The target was a HAD-IA family hydrolase from Paenibacillus.

Target sequence: MTTNERIHREGDGSVAAAARPQLVFDIGGVLATNISPLFWNLVANEAKRPVEQIYRPYKEEISGKLWTGEVTEAAFWEWLVQHAEGLSMDQGKAFLEESLVPLPALREVERWSMAADIHILSNHVETWIAPLISDVRPHLASVTISSLAGYRKPHREAFDIVAAKLRQNAPILFVDDQQRNLEAAETAGWATLLADPNGHWIGEVDAWLDAAARTVIADE

Starting nanobody, numbered sequentially along its chain: QVQLVESGGGLVQAGDSLRLSCAASGRTFSIFFMGWFRQAPGKERERVASINTVTGKTDYADSVKGRFTISRDNAKRTLYLQMNTLKPEDTAVYYCAAVNASKTKYWGQGTQVTVSS

Modelled complex:
Amino acid sequence: MTTNERIHREGDGSVAAAARPQLVFDIGGVLATNISPLFWNLVANEAKRPVEQIYRPYKEEISGKLWTGEVTEAAFWEWLVQHAEGLSMDQGKAFLEESLVPLPALREVERWSMAADIHILSNHVETWIAPLISDVRPHLASVTISSLAGYRKPHREAFDIVAAKLRQNAPILFVDDQQRNLEAAETAGWATLLADPNGHWIGEVDAWLDAAARTVIADE
Amino acid sequence: QVQLVESGGGLVQAGDSLRLSCAASGRTFSIFFMGWFRQAPGKERERVASINTVTGKTDYADSVKGRFTISRDNAKRTLYLQMNTLKPEDTAVYYCAAVNASKTKYWGQGTQVTVSS
Repeated sequence: MTTNERIHREGDGSVAAAARPQLVFDIGGVLATNISPLFWNLVANEAKRPVEQIYRPYKEEISGKLWTGEVTEAAFWEWLVQHAEGLSMDQGKAFLEESLVPLPALREVERWSMAADIHILSNHVETWIAPLISDVRPHLASVTISSLAGYRKPHREAFDIVAAKLRQNAPILFVDDQQRNLEAAETAGWATLLADPNGHWIGEVDAWLDAAARTVIADE
Repeated sequence: QVQLVESGGGLVQAGDSLRLSCAASGRTFSIFFMGWFRQAPGKERERVASINTVTGKTDYADSVKGRFTISRDNAKRTLYLQMNTLKPEDTAVYYCAAVNASKTKYWGQGTQVTVSS
């Protein structure tokens, strides 16, 4: 794909063409559904227990370590079946699959990749995400998943890992459904966009890409 | 809805420098172009400088090239105009302007710059 930089580059030396835009997407709530609350309600219903009796210990003991890879996926499943008596590992995995569903924006990734480099930055377990993004993988310039990287949003290190993969001096737009992650990205100097549940943000990405391609403001 | 508030105007002598600020608030994501305009008494409002907020590319009126610099602090959502080597003909009310993706224009209330000879 030819960058806009090559098309607009001139020899005057005082004006540089913009480097190819960089789009960084979350997965949960952006390209696919979040697993919470559906997953936890399915687990609790199967275990015939109040969801808080399983979810609270998960949040206190497991969640942070799972998202950074300190707790393995296998260890998570073992923990879950111990805390949700009567739930099998296969049932838990089926509930997870039911809880992860593509959102409309996933279908736009190929089209956006024609105008920008597409990157993923997600707090997630890699094996849970891999099937979800497999069809769009050829259109992704990089994929950073917290459980493999060892750092999660909103910690600065997660953004630094992605930043090393971005083109220098390029416009960067980060899209996430969590305000705290947007605030952290702003601290790193990135433009941000909140992914609303109704998908209005998709058109705003298109408008941002159009602006990145323009060289002149209309005099009006 | 976007709100723009200018500051930094005043009375200066020819040859002096002055820096104008424009604080933007509200729904500013889709503001991809900002600029400074000025209107001298009895004259039409004219563009002074503009910036593409996505790429950082700037453009200037010929009358201010080399003397004025537009810039933006993304973290503070503030647009600046550094005006050096001011001349009496730079005397005007200076307006901050922003244009959203839908071509809606937003204007500040203006700040007076007066350059005495």

All structures and binding effects described here were model predictions, and experiments might show otherwise.

The first step, S30R in the nanobody's CDR1, gave a large predicted loss in affinity. S30 had made no stable contact with the target, and with the long, charged arginine in its place the complex could not be modelled reliably. No lost contact explained the result, and the starting design remained the parent.

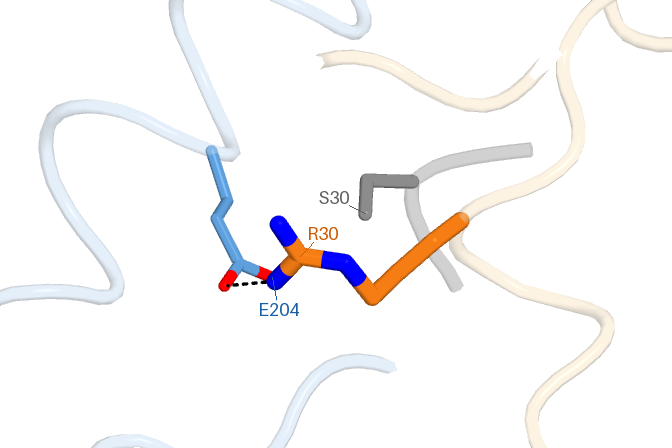
S30R is shown near target E204, with the old side chain in gray, the new one in orange and the target in blue. Dashes in these pictures mark polar contacts in a single prediction; the text counts only contacts that most of the models share.

With I51V in CDR2, predicted affinity was lower, and the mutation was dropped. I51 had also lacked a consistent target partner, yet the variant had no well-defined binding mode. Removing a methylene may have weakened the loop's internal support.

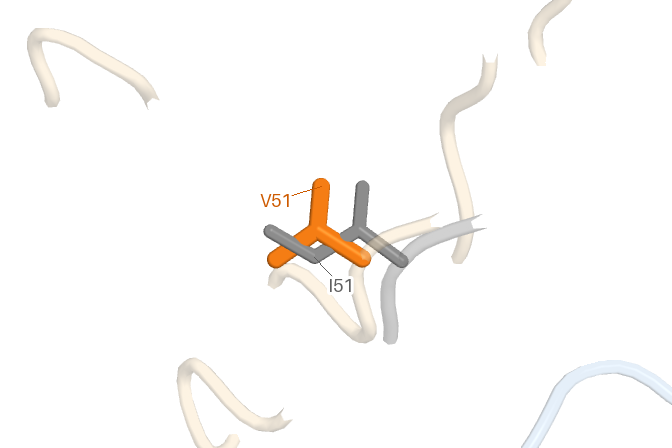
I51V is shown with no target residue close enough to be drawn.

I31L in CDR1 and K57I in CDR2 together produced a predicted gain, and both entered the parent. Position 31 had no regular target contact before or after. K57 had rested against target V15, whereas I57 met target H8 and T215. The nanobody shifted, bringing its F33 against target A211 and breaking the salt bridge from its R27 to target E204. Neither mutation could be credited alone.

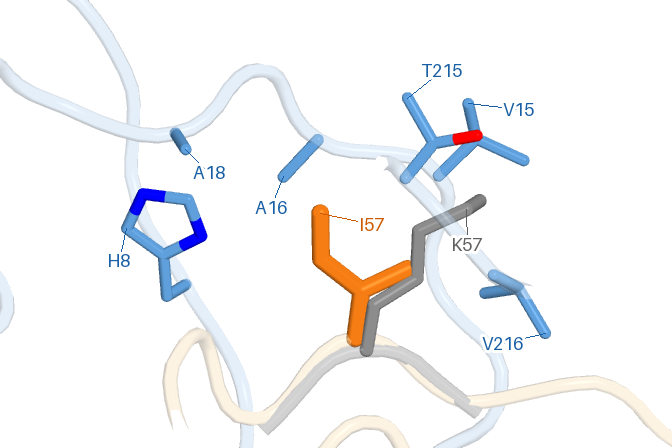
K57I is shown with target H8, V15, A16, A18, T215 and V216.

The CDR1 variant F32I was predicted to bind much more weakly and was discarded. The phenyl ring had lain against A207, W208 and A211 on a target helix, a nonpolar patch that a smaller, branched side chain probably covered less well. No dependable placement emerged for the variant.

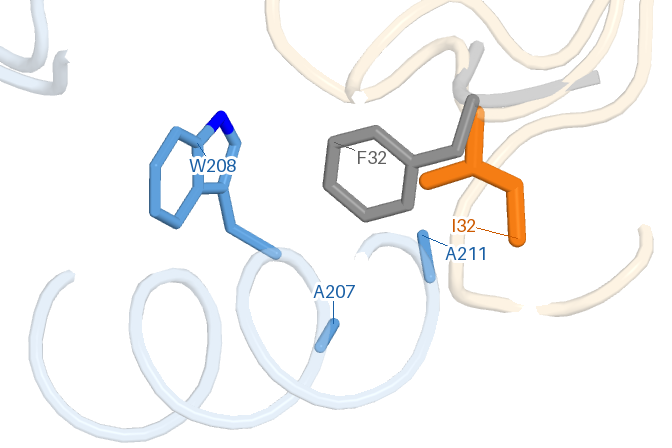
F32I is shown beside target A207, W208 and A211.

N52F in CDR2 caused a large predicted loss, so asparagine stayed. Its hydrogen bonds had reached the backbone of target A211 and R214. A phenyl ring could not form such bonds and may also have crowded the site, although the variant's binding geometry was uncertain.

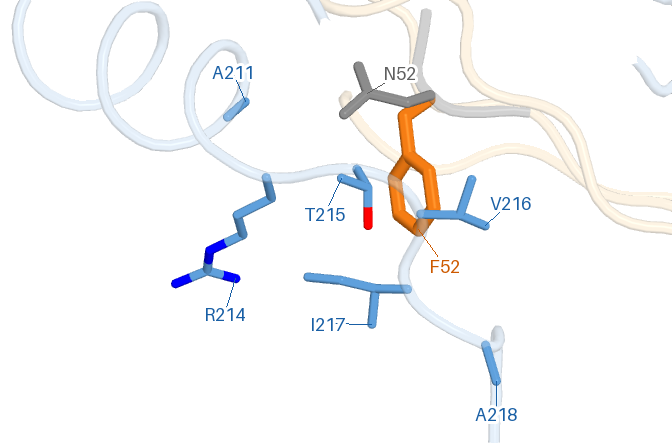
N52F is overlaid on the parent's pose, with target A211 and R214 to A218.

Combining F29Y in CDR1 with I57H in CDR2 lowered predicted affinity sharply, and neither was kept. F29 had nestled among target L173, T192, L193, E204 and W208, while I57 had touched target H8 and T215. An added hydroxyl might have been costly in the largely hydrophobic site around F29, but the complex was poorly defined and the histidine could also have been responsible.

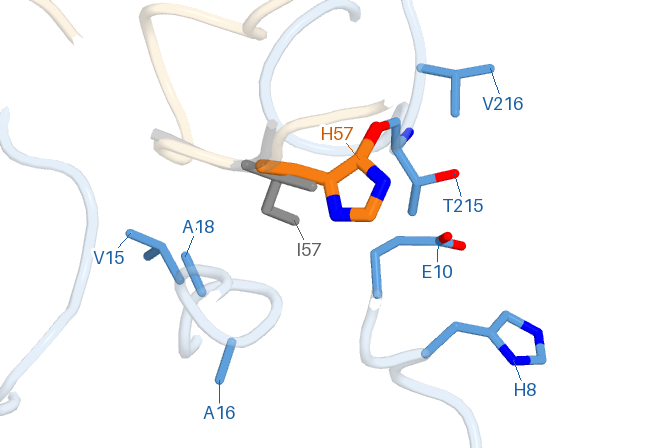
I57H is shown among target residues including H8, E10, V15 and T215.

F33Y in CDR1 and T55G in CDR2 gave a large predicted loss, leaving the parent unchanged. F33 had contacted target A211, R214 and I217, and T55 had sat against target A18 and A212. The variant could not be positioned with confidence. Either the more polar ring or the missing threonine side chain could have contributed.

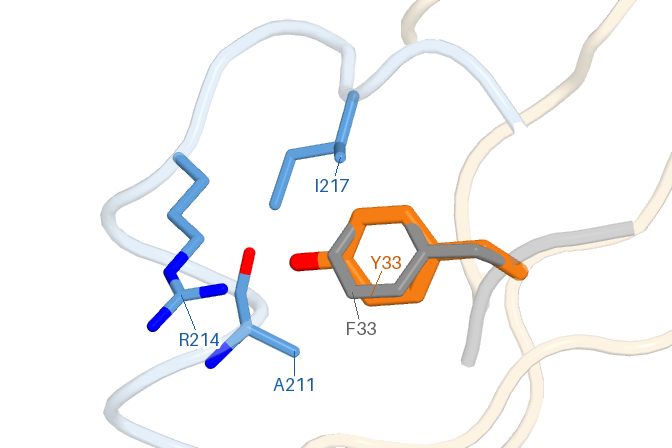
F33Y is superimposed on the parent's pose beside target A211, R214 and I217.

I57R left predicted affinity about the same and was not adopted. In place of isoleucine's contacts with target H8 and T215, arginine lay against target A18 and V216 and hydrogen-bonded to the backbone of R214. This CDR2 position apparently accommodated quite different side chains through different partners.

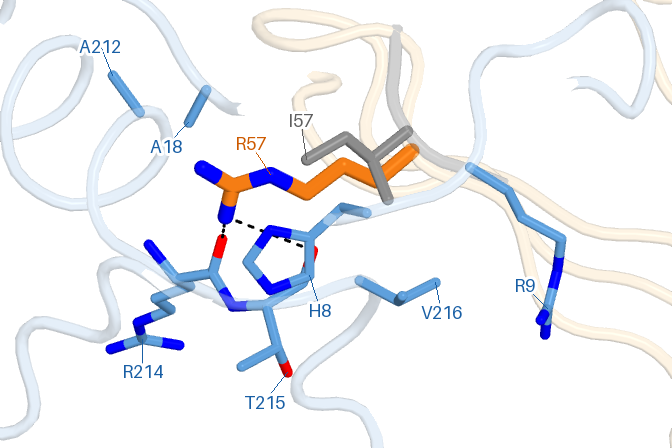
I57R is shown with target residues including H8, A18, R214, T215 and V216.

With F32Y, the nanobody was predicted to bind far more weakly, and phenylalanine was retained. The parent's contacts with target A207, W208 and A211 gave way to an uncertain arrangement. Since tyrosine differed only by a hydroxyl, aromatic character alone seemed insufficient, and the patch may have lacked room or a partner for a polar tip.

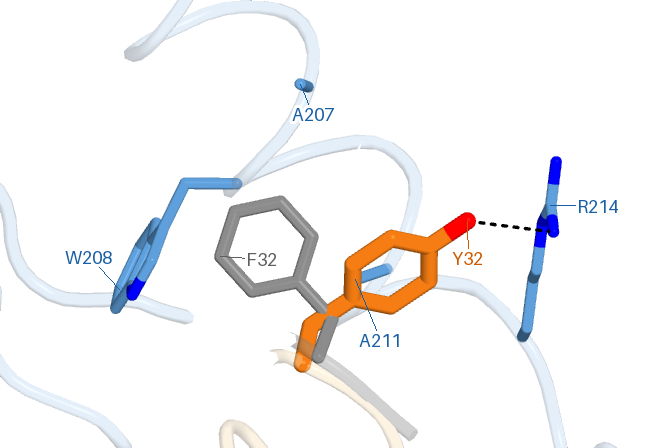
F32Y is shown beside target A207, W208, A211 and R214.

The CDR3 mutations A97K and V99Y made no appreciable difference to predicted affinity and were not carried forward. Neither original residue had engaged the target steadily. K97 grazed target D219 and E220, while Y99 leaned on target A218 and D219 and hydrogen-bonded to the latter. The nanobody's R27 regained its salt bridge to target E204, and its I57 left target H8. Contacts with the target's acidic end may have been too exposed to add much.

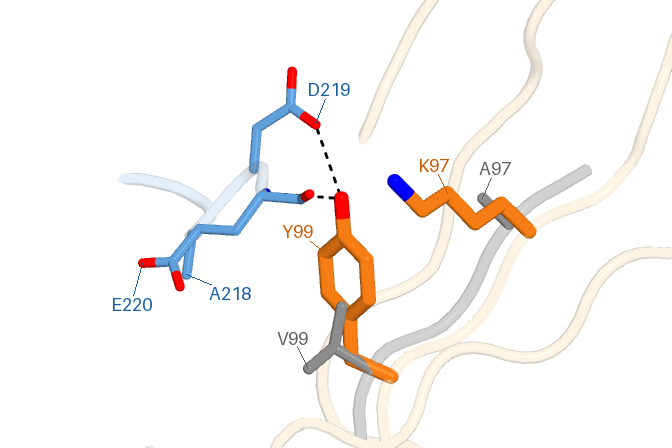
V99Y and A97K are shown with target A218, D219 and E220.

T55N in CDR2 raised predicted affinity and joined the parent. Threonine had touched target A18 and A212. Asparagine kept the A18 contact and formed hydrogen bonds to the backbone of target A212 and R214. Its amide, reaching farther than threonine's hydroxyl, probably suited the backbone groups available where the target helix gave way to a loop.

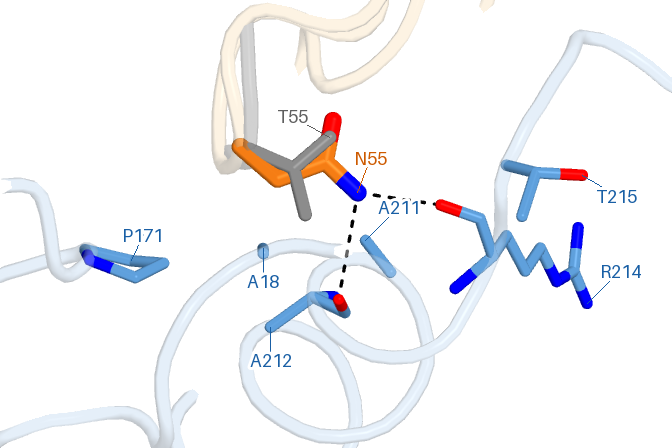
T55N is shown with target A18, P171, A211, A212, R214 and T215.

N55G brought a large predicted loss and was rejected. It removed the side chain that had met target A18 and the backbone of A212 and R214, and no reliable complex was obtained. Glycine may also have loosened CDR2. The result suggested that T55G could have accounted for the earlier paired loss, leaving the effect of F33Y unresolved.

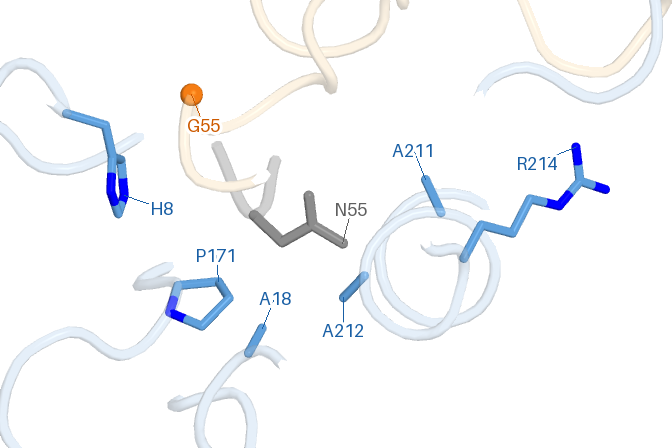
N55G is laid onto the parent's pose, near target residues including A18, A212 and R214.

The CDR2 variant D59E was predicted to bind more tightly and became the parent. Aspartate had only brushed target V216, whereas glutamate lay against target I217 and hydrogen-bonded to its backbone. The nanobody's N52 also gained contact with I217. With the charge unchanged, the benefit probably came from the reach of an extra methylene.

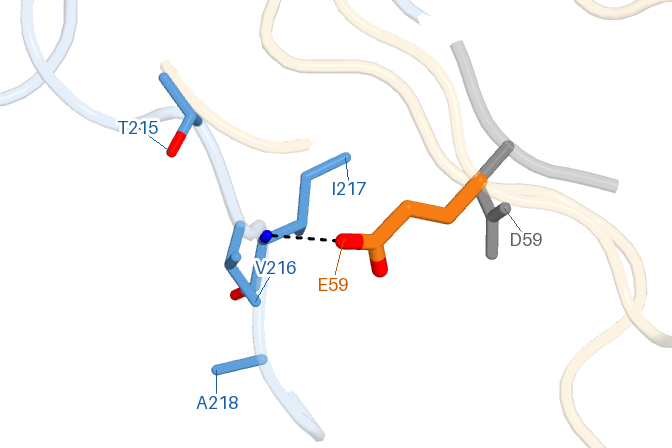
D59E is shown alongside target T215, V216, I217 and A218.

F32I, introduced into this newer parent, gave much lower predicted affinity and was set aside. Isoleucine held on to target W208 and A211 but no longer reached A207. The nanobody moved, and its F29 lost target L173, E204 and W208, while its K105 gained a hydrogen bond to the backbone of target E220. The F32 ring therefore seemed to help seat F29 as well.

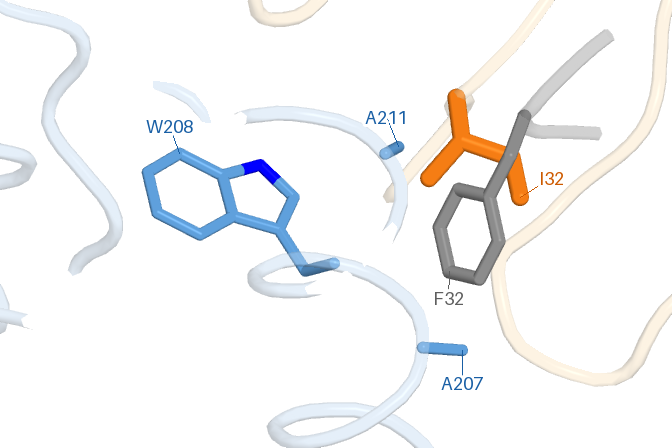
F32I is shown against target A207, W208 and A211.

Pairing F32L with E59S led to a large predicted loss, and the parent stood. Leucine still touched target A207, W208 and A211, but the short serine lost glutamate's hold on target I217. As the nanobody shifted, its F29 separated from target L173, E204 and W208. A new hydrogen bond from N55 to the backbone of target A211 and a contact from A101 to target E204 evidently did not compensate.

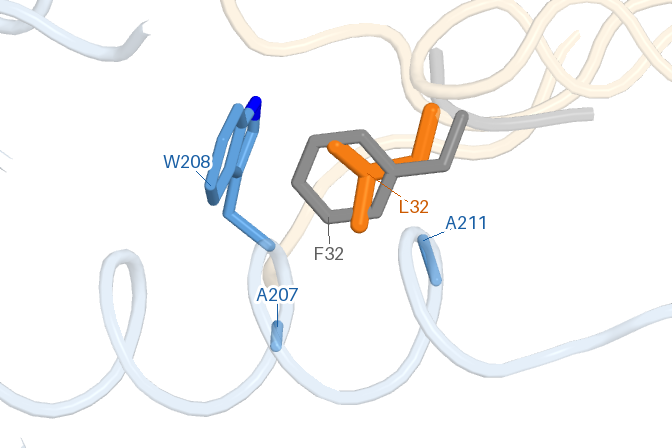
F32L is shown with target A207, W208 and A211.

F32L together with I57V was predicted to bind much more weakly and was not retained. Leucine preserved the helix contacts, while position 57 exchanged target T215 for I217. In the altered orientation, nanobody R47 and N52 lost their hydrogen bonds to the backbone of target A218 and R214, respectively. R47 instead touched target D219, and the new N55 and A101 contacts of the preceding step recurred. F32L, common to both pairs, was a plausible cause but was never tested alone.

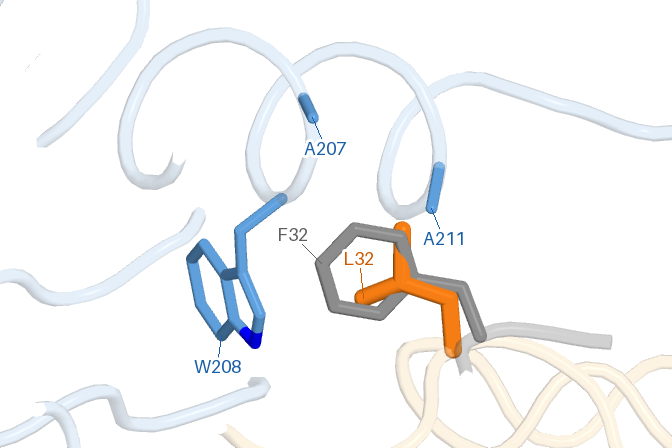
F32L is shown next to target A207, W208 and A211.

N55I resulted in a predicted loss, and asparagine was kept. Isoleucine rested on target A212 but gave up the contact with A18 and the hydrogen bonds to the backbone of A212 and R214. Nanobody framework residue R47 also lost its bond to the backbone of target A218. The loss was milder than with glycine, suggesting that bulk offered a partial substitute for the amide.

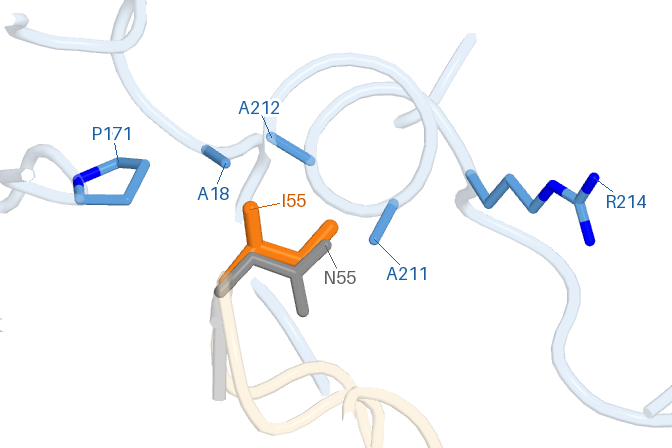
N55I is shown with target A18, P171, A211, A212 and R214.

The best design carried I31L, T55N, K57I and D59E. It was predicted to bind far more tightly than the starting nanobody, with moderate confidence in the modelled interface.

Final sequence: QVQLVESGGGLVQAGDSLRLSCAASGRTFSLFFMGWFRQAPGKERERVASINTVNGITEYADSVKGRFTISRDNAKRTLYLQMNTLKPEDTAVYYCAAVNASKTKYWGQGTQVTVSS

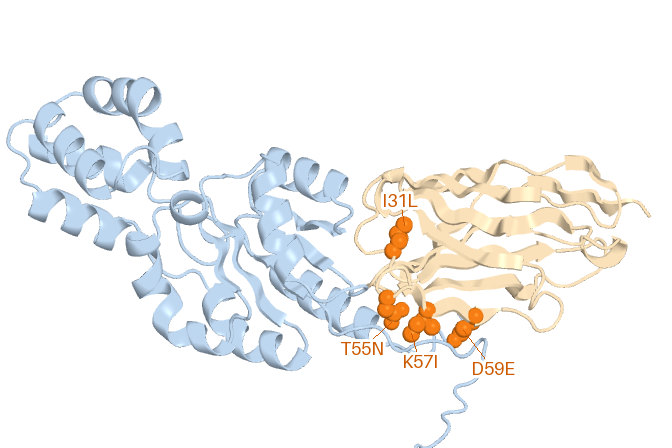
The final complex is shown with the target in pale blue, the nanobody in pale orange and the side chains that differ from the start as orange spheres.

Overall, the predictions favored a binder that combined hydrophobic contact around target W208 with hydrogen bonds along the target backbone from A211 to A218. In CDR1, this meant phenylalanine at positions 29, 32 and 33. The evidence was firmest for F32, since F29 and F33 were changed only alongside other residues. In CDR2, the preferred residues were asparagine at 52 and 55 and glutamate at 59, all polar and able to reach the target backbone. V54 added nonpolar contact, S50 met target I217, and framework residues R47 and R77 engaged target A218 and E186, although none of these was varied. Position 57 accepted isoleucine or arginine, and extra CDR3 contacts brought no predicted benefit. The predictions argued against smaller aliphatic residues or tyrosine at 32, against replacing the amides at 52 and 55 with nonpolar residues, and against glycine at 55. They also disfavored arginine at 30 and valine at 51, even though neither position had appeared to grip the target.